Side-chain replacements in a minibinder against a Parcubacteria GIY-YIG domain-containing protein

The target is a GIY-YIG domain-containing protein from the Parcubacteria group.

Target sequence: MQLAWQKCLGDVWGPLLTVDLSHSHFNGMEGVYIIWQGNGPVIRVGQGIIRDRLSAHRRDTDITAYQNLYVTWAPVSAACRNGVERYLANILKPRVGDAFPNVNPIQAFLPWPWQMI

Starting binder sequence: QSIDKIISEVYKELVGKTIEYIDKDGNIKKAIVTKDGKDTTVSFYQKNSKGEWVLLRTEFDNPNQ

Structure prediction before any mutation:
């Protein structure tokens, strides 16, 4: 499944700690998200109401212990979100999180084809 | 640089417009620039082989950058 991974203007990844979660872009935005350290590991994947999930993760010291955190998210239907989250957890092996859904994974394209190298 | 980059640099002049273009690889694309109060979003689409518009990404103006 091809996903519309979101960015800030100028083709740049949003910093987790400073991206403006009050921006109207987040109104009604539900789907999957990936948090990673710049030039480093994937830290967290998840799904839900994007504004709420990112707000909560800003307060999670297991995540904020990493510096240079970036985030991206993609709209995904409620029917597919658990399957896509399962797939992302399987492929990306995030350092934080342990309650990923026990469902069949739904394959999805990643936001960085080879640029994570 | 890419036409997408240029659109993102001049987005304030493009509010309320749809810009259709062809990129360097021959892909048929469009960008839609919308504003809600002070908040601006640019949505980038590419046309697939069936002639359907597929959203590639959005970019939003982050005032903390």
């Amino acid at each position: 499944m091809q996903l519309a991974w979101q960015k800030c203007l100028g083709d740049v990844w949003g910093p987790l700690l400073t991206v403006d979660l009050s921006h109207s872009h987040f109104n009604g935005m539900e789907g999957v998200y990936i948090i990673w350290q710049g030039n480093g590991p994937v830290i967290r994947v998840g799904q839900g109401i994007i504004r709420d999930r990112l707000s909560a993760h800003r307060r999670d010291t297991d995540i904020t212990a990493y510096q240079n955190l970036y985030v991206t998210w993609a709209p995904v239907s409620a029917a597919c979100r658990n399957g896509v989250e399962r797939y992302l957890a399987n492929i990306l092996k995030p350092r934080v999180g342990d309650a990923f859904p026990n469902v069949n994974p739904i394959q999805a394209f990643l936001p960085w084809p080879w640029q994570m190298i | 640089q890419s036409i997408d980059k240029i659109i993102s640099e001049v987005y304030k002049e493009l509010v309320g417009k749809t810009i259709e273009y062809i990129d360097k690889d021959g892909n048929i694309k469009k960008a839609i620039v919308t504003k809600d109060g002070k908040d601006t979003t640019v949505s980038f689409y590419q046309k697939n082989s069936k002639g359907e518009w597929v959203l590639l990404r959005t970019e939003f103006d982050n005032p903390n950058q």

Every structure and effect described here is predicted, and none rests on a binding measurement.

1. What happens when Asp61, in the binder's C-terminal loop, is lengthened by the replacement Asp61→Glu? The variant is predicted to bind more weakly than the parent sequence, meaning the best design so far. Asp61 hydrogen-bonds to the target's His23 through both its backbone and its side chain, whereas the glutamate variant cannot be placed reliably on the target. The charge is unchanged, so the likely difficulty is reach: an extra methylene may carry the carboxylate past the histidine. Asp61 stays.

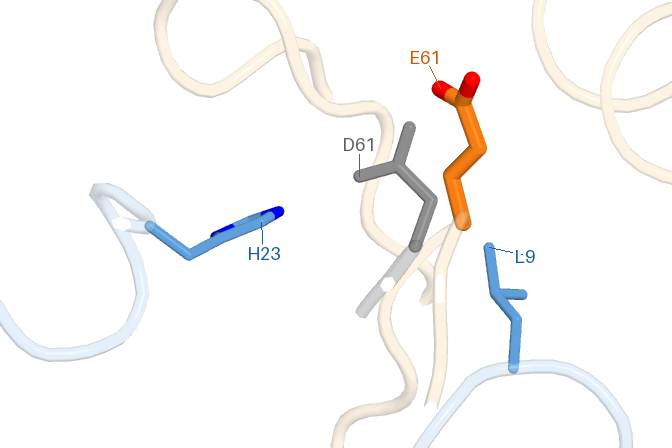
Asp61→Glu laid onto the parent sequence's pose near target Leu9 and His23, with the old side chain gray, the new one orange and the target's residues blue. Dashes in these pictures mark polar contacts in a single prediction; some don't hold up in repeat predictions, and the text doesn't count them.

2. How does the binder respond to Ser8→Leu in its helix? Computed binding goes down. Ser8 only grazes the target's Leu9 and Gly10, and the leucine variant has no dependable pose from which to read new contacts. So light a contact does not explain the loss, though a bulky side chain may crowd the helix where it approaches this target loop. Serine is retained.

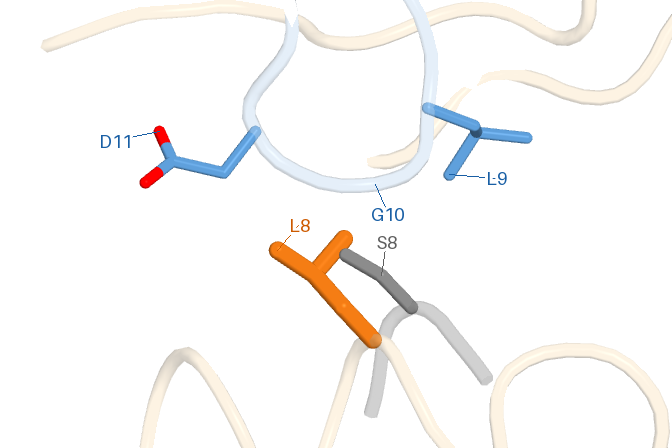
Ser8→Leu beside target Leu9, Gly10 and Asp11.

3. What does Asn64→Asp, an amide-to-acid change near the binder's C-terminus, do? It is predicted to destabilize the complex. Asn64 rests against the target's Thr18 and hydrogen-bonds to its backbone; with aspartate, the binding arrangement becomes uncertain. Aspartate has nearly the same shape but lacks the amide's hydrogen-bond donor, and it brings a negative charge near the target's Asp20. Either could account for the result, and Asn64 is kept.

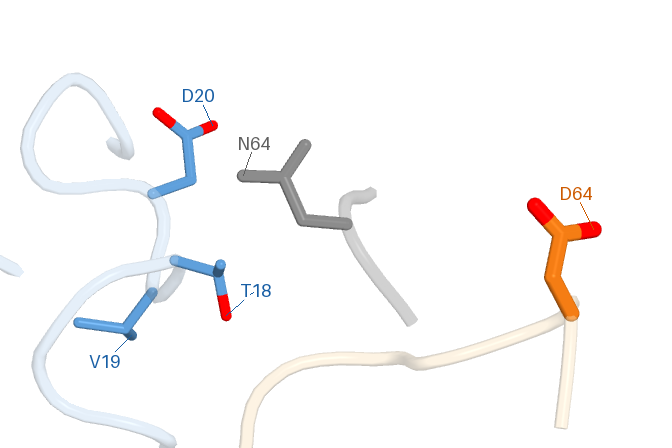
Asn64→Asp superimposed on the parent sequence's pose, with target Thr18, Val19 and Asp20.

4. How does Glu59→Ala, in the binder's fourth strand, fare? It is predicted to be tolerated, with binding about unchanged. Glu59 lies along the target's Lys7, Cys8 and Leu9 and hydrogen-bonds to the backbone of Gly10 and Asp11, but it also sits near the like charge of Asp11. Alanine keeps only the Leu9 contact. Elsewhere, binder Asp4 takes up hydrogen bonds to the same target backbone and packs against Gly10. Binder Asp36 and Leu55 lose their packing with target Ser24 and Ala4, respectively, and binder Thr58 loses its backbone hydrogen bond to target Gln6. Relief of repulsion and the new contacts plausibly offset these losses. With no clear gain, the parent sequence keeps Glu59.

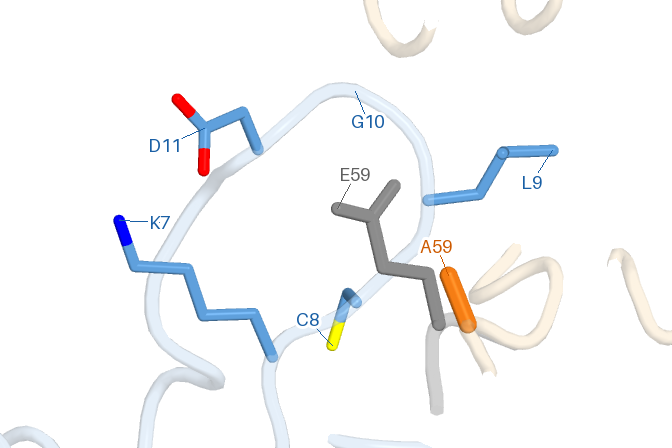
Glu59→Ala alongside the target stretch from Lys7 to Asp11.

5. What follows from Asn62→Ser in the binder's C-terminal loop? The design is predicted to bind worse. Asn62 fits against the target's Cys8 and Val19 and hydrogen-bonds to the backbone of Asp20. No trustworthy pose emerges with serine, which is still polar but probably too short to supply the packing and the hydrogen bond together. The replacement is dropped.

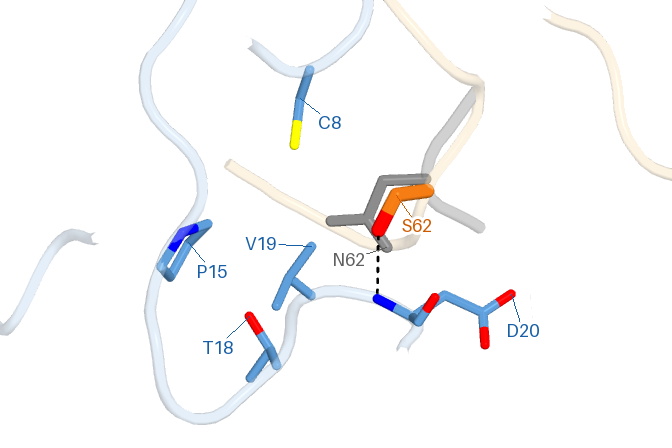
Asn62→Ser among target Cys8, Pro15, Thr18, Val19 and Asp20.

6. What is the effect of Leu55→Gln, which puts a polar side chain on the binder's fourth strand? It is predicted to stabilize the complex. Both leucine and glutamine lie against the target's Ala4, while farther along the strand binder Thr58 shifts its packing from target Gln6 to His25. The contact at position 55 does not itself explain the gain. Since alanine can cover little of a leucine, glutamine may suit a partly exposed site better, or it may let the strand settle differently. Gln55 enters the parent sequence.

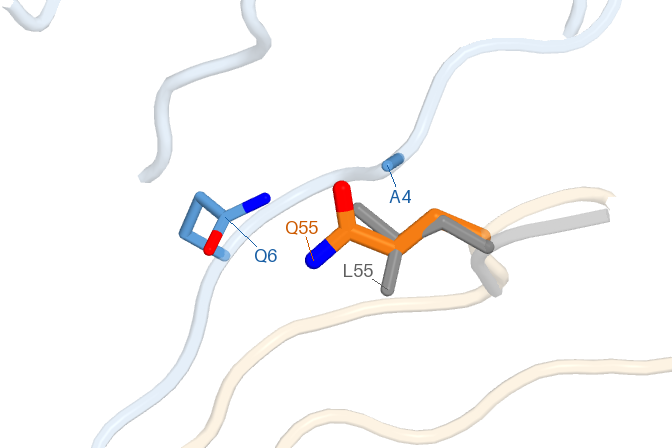
Leu55→Gln next to target Ala4 and Gln6.

7. With Gln55 in place, how does Asn64→Ser in the binder's C-terminal loop fare? Computed binding goes down sharply. Asparagine provides packing and a hydrogen bond to the backbone at the target's Thr18, and the serine variant has no well-defined placement. A hydroxyl can donate a hydrogen bond, so a donor alone seems insufficient; it probably needs asparagine's reach as well. Asn64 remains.

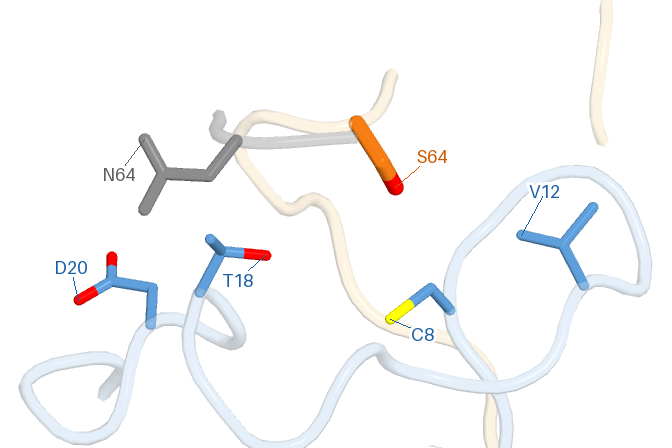
Asn64→Ser with target Cys8, Val12, Thr18 and Asp20.

8. What does Thr40→Leu do in the binder's third strand? It is predicted to be highly damaging. Thr40 makes only glancing contact with the target's His23, and the variant's position on the target is unresolved, so the contacts do not account for so large an effect. Threonine is β-branched and favors strands, and losing it may disturb the backbone next to binder Asp39, which does engage the target. Thr40 is kept.

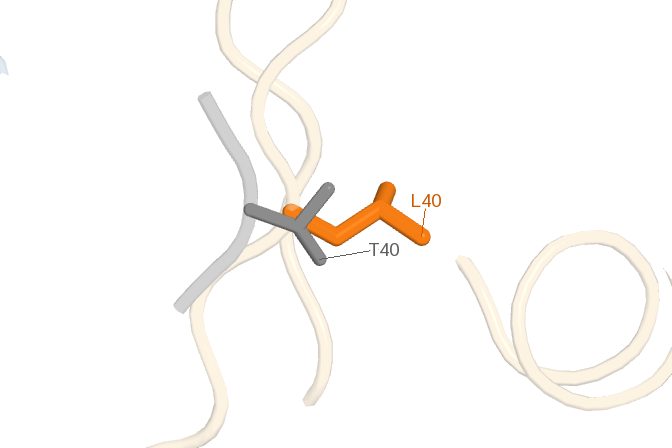
Thr40→Leu laid onto the parent sequence's pose, with no target residue near enough to be drawn.

9. How does Leu56→Met, an exchange of hydrophobic residues in the binder's fourth strand, turn out? The variant is predicted to bind more weakly. Leu56 brushes the target's Leu3, Ala4 and Trp5, while methionine yields no reliable model of the complex. These faint contacts offer little explanation, although a more flexible side chain might support the strand less well. Leucine stays.

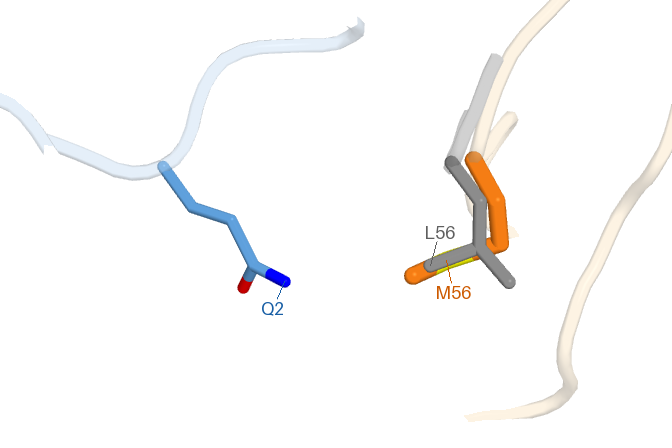
Leu56→Met near target Gln2.

10. What happens when Asp39→Asn removes a charge from the binder's third strand? The replacement is predicted to destabilize the complex. Asp39 packs against the target's His23 and Ser24 and hydrogen-bonds to the backbone and side chain of Ser24, despite lying near the negative target residue Asp20. Asparagine should remove that repulsion, yet its variant cannot be positioned with confidence. The carboxylate's strength as a hydrogen-bond acceptor may be worth more than the repulsion costs. Asp39 is retained.

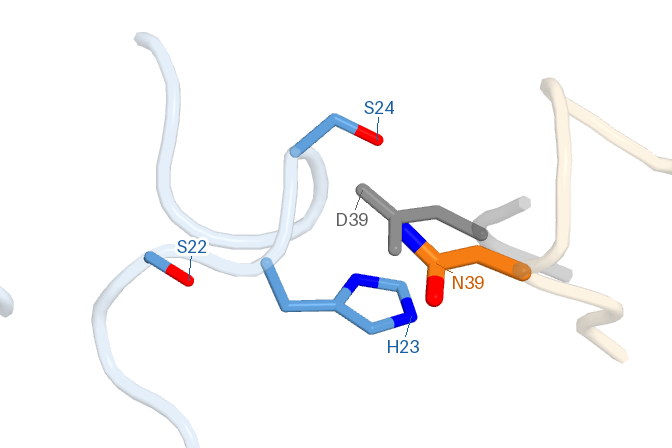
Asp39→Asn overlaid on the parent sequence's pose, beside target Ser22, His23 and Ser24.

11. What comes of placing an aromatic ring in the binder's C-terminal loop through Asn64→Phe? The design is predicted to bind far worse. Phenylalanine's side chain cannot reproduce asparagine's hydrogen bond to the backbone of target Thr18, and no credible pose shows the ring finding other contacts. Together with trials 3 and 7, this suggests that the site favors a neutral amide of modest size. The parent sequence is unchanged.

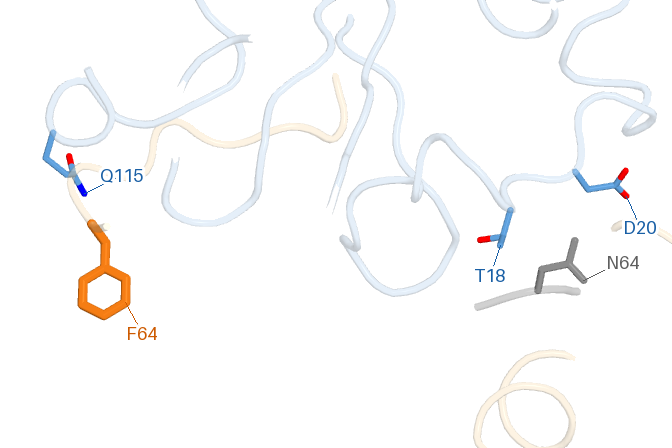
Asn64→Phe set onto the parent sequence's pose, with target Thr18, Asp20 and Gln115.

12. What if binder position 39 keeps its charge but gains length, through Asp39→Glu? Computed binding goes down. Aspartate's close fit with the target's His23 and Ser24 gives way to an uncertain arrangement. Read alongside trial 10, the result suggests that both the carboxylate and its distance from the backbone matter. Aspartate stays.

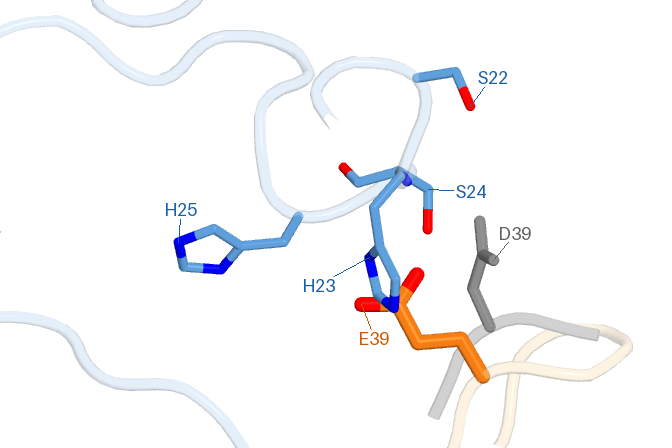
Asp39→Glu laid onto the parent sequence's pose, with target Ser22, His23, Ser24 and His25.

13. How do Thr41→Ser and Asn48→Asp, made together in the binder's third strand, affect the complex? The variant is predicted to bind much more tightly. Thr41 lightly touches the target's His23, and Ser41 lightly touches both His23 and His25. Position 48 has no persistent target contact with either side chain. These small differences do not explain the large gain. Losing a methyl group might ease the fit near the histidines, and the new charge might act on the binder's own fold, but neither replacement is tested alone, so neither can take the credit. Both are carried into the parent sequence.

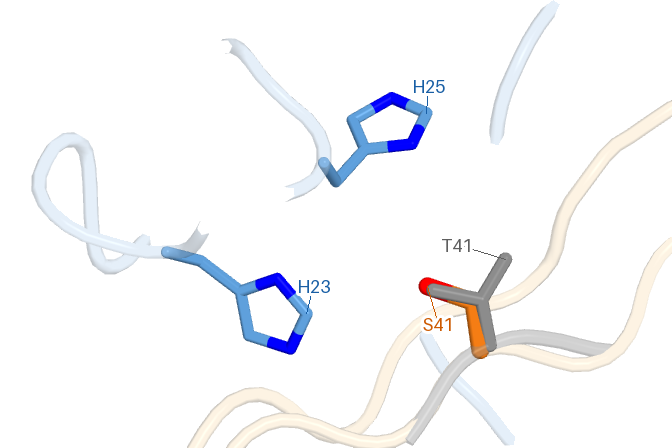
Thr41→Ser near target His23 and His25.

14. What results from pairing Asp61→Tyr with Asn62→Leu in the binder's C-terminal loop? The pair is predicted to destabilize the complex severely. In the parent sequence, Asp61 hydrogen-bonds to target His23, while Asn62 contacts target Cys8 and Val19 and bonds to the backbone of Asp20. The variant has no convincing bound pose. Larger, more hydrophobic side chains probably cannot maintain this polar network, in keeping with trials 1 and 5, though the loss cannot be divided between them. Neither is kept.

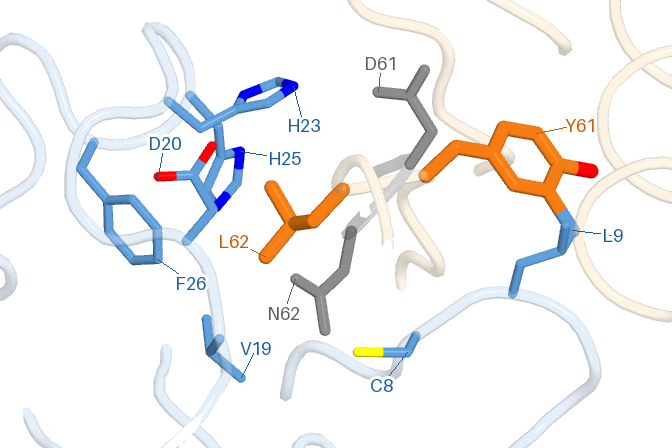
Asp61→Tyr and Asn62→Leu with target Cys8, Leu9, Val19, Asp20, His23, His25 and Phe26.

15. How does the binder's fourth strand respond to Leu56→Phe? The replacement is predicted to be very damaging. Leucine only skims the target's Leu3, Ala4 and Trp5, and the phenylalanine variant is too uncertainly placed to reveal a cause. Since methionine also lowers computed binding, leucine's particular shape may matter more than hydrophobicity alone, perhaps for packing within the binder. Leu56 remains.

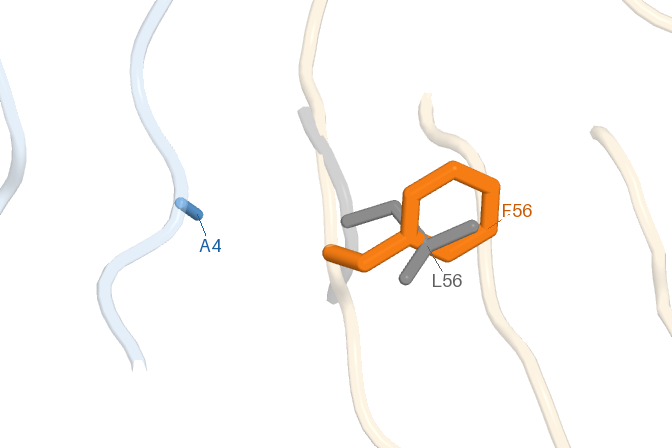
Leu56→Phe beside target Ala4.

16. What does shortening a side chain on the binder's fourth strand by Gln55→Ala do? Computed binding goes down steeply. Glutamine packs against the target's Ala4, which alanine scarcely reaches, and a contact gained between binder Val42 and target Leu9 evidently does not compensate. With trial 6, this suggests that position 55 needs enough length to meet Ala4 and does better with a polar tip. Gln55 is retained.

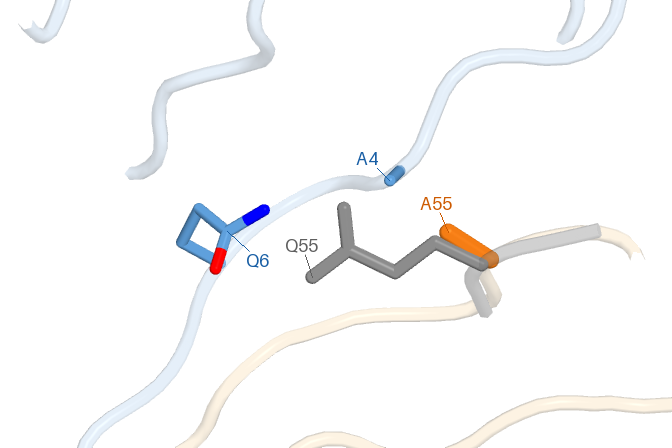
Gln55→Ala next to target Ala4 and Gln6.

The best design overall is that of trial 13, which carries Thr41→Ser, Asn48→Asp and Leu55→Gln. It is predicted to bind far better than the starting binder, and its interface is modelled with confidence.

Final binder sequence: QSIDKIISEVYKELVGKTIEYIDKDGNIKKAIVTKDGKDTSVSFYQKDSKGEWVQLRTEFDNPNQ

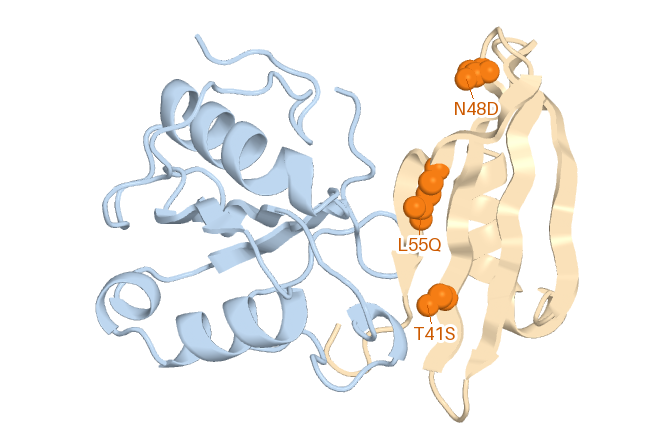
The whole final complex, with the target pale blue, the binder pale orange and the side chains that differ from the start shown as orange spheres.

The predictions favor a binder that lays a strand along the target's Gln6 to Leu9. Binder Thr58 and Phe60 pair with the target backbone there, and Phe60 sets its large aromatic ring among target Lys7, Cys8, Val19, His23, His25, Phe26 and Trp73. Around this core, binder Tyr11 covers target Leu9, and binder Arg57 and Lys38 form salt bridges with target Asp11 and Asp20, respectively. These roles come from the modelled structure alone, since no trial varies those positions.

Beside the core, the predictions favor short polar side chains with the appropriate reach: binder Asp39 for target Ser24, Asp61 for target His23, and Asn62 and Asn64 for the target backbone at Asp20 and Thr18. They also favor glutamine at binder position 55, and Ser41 with Asp48 as a pair, while position 59 accepts either glutamate or alanine. On the binder, they argue against lengthening Asp39 or Asp61, neutralizing Asp39, giving up the amides at 62 and 64, or trimming Gln55. Light contact does not make a position free to change, as leucine at 8 or 40 and methionine or phenylalanine at 56 are all predicted to weaken binding.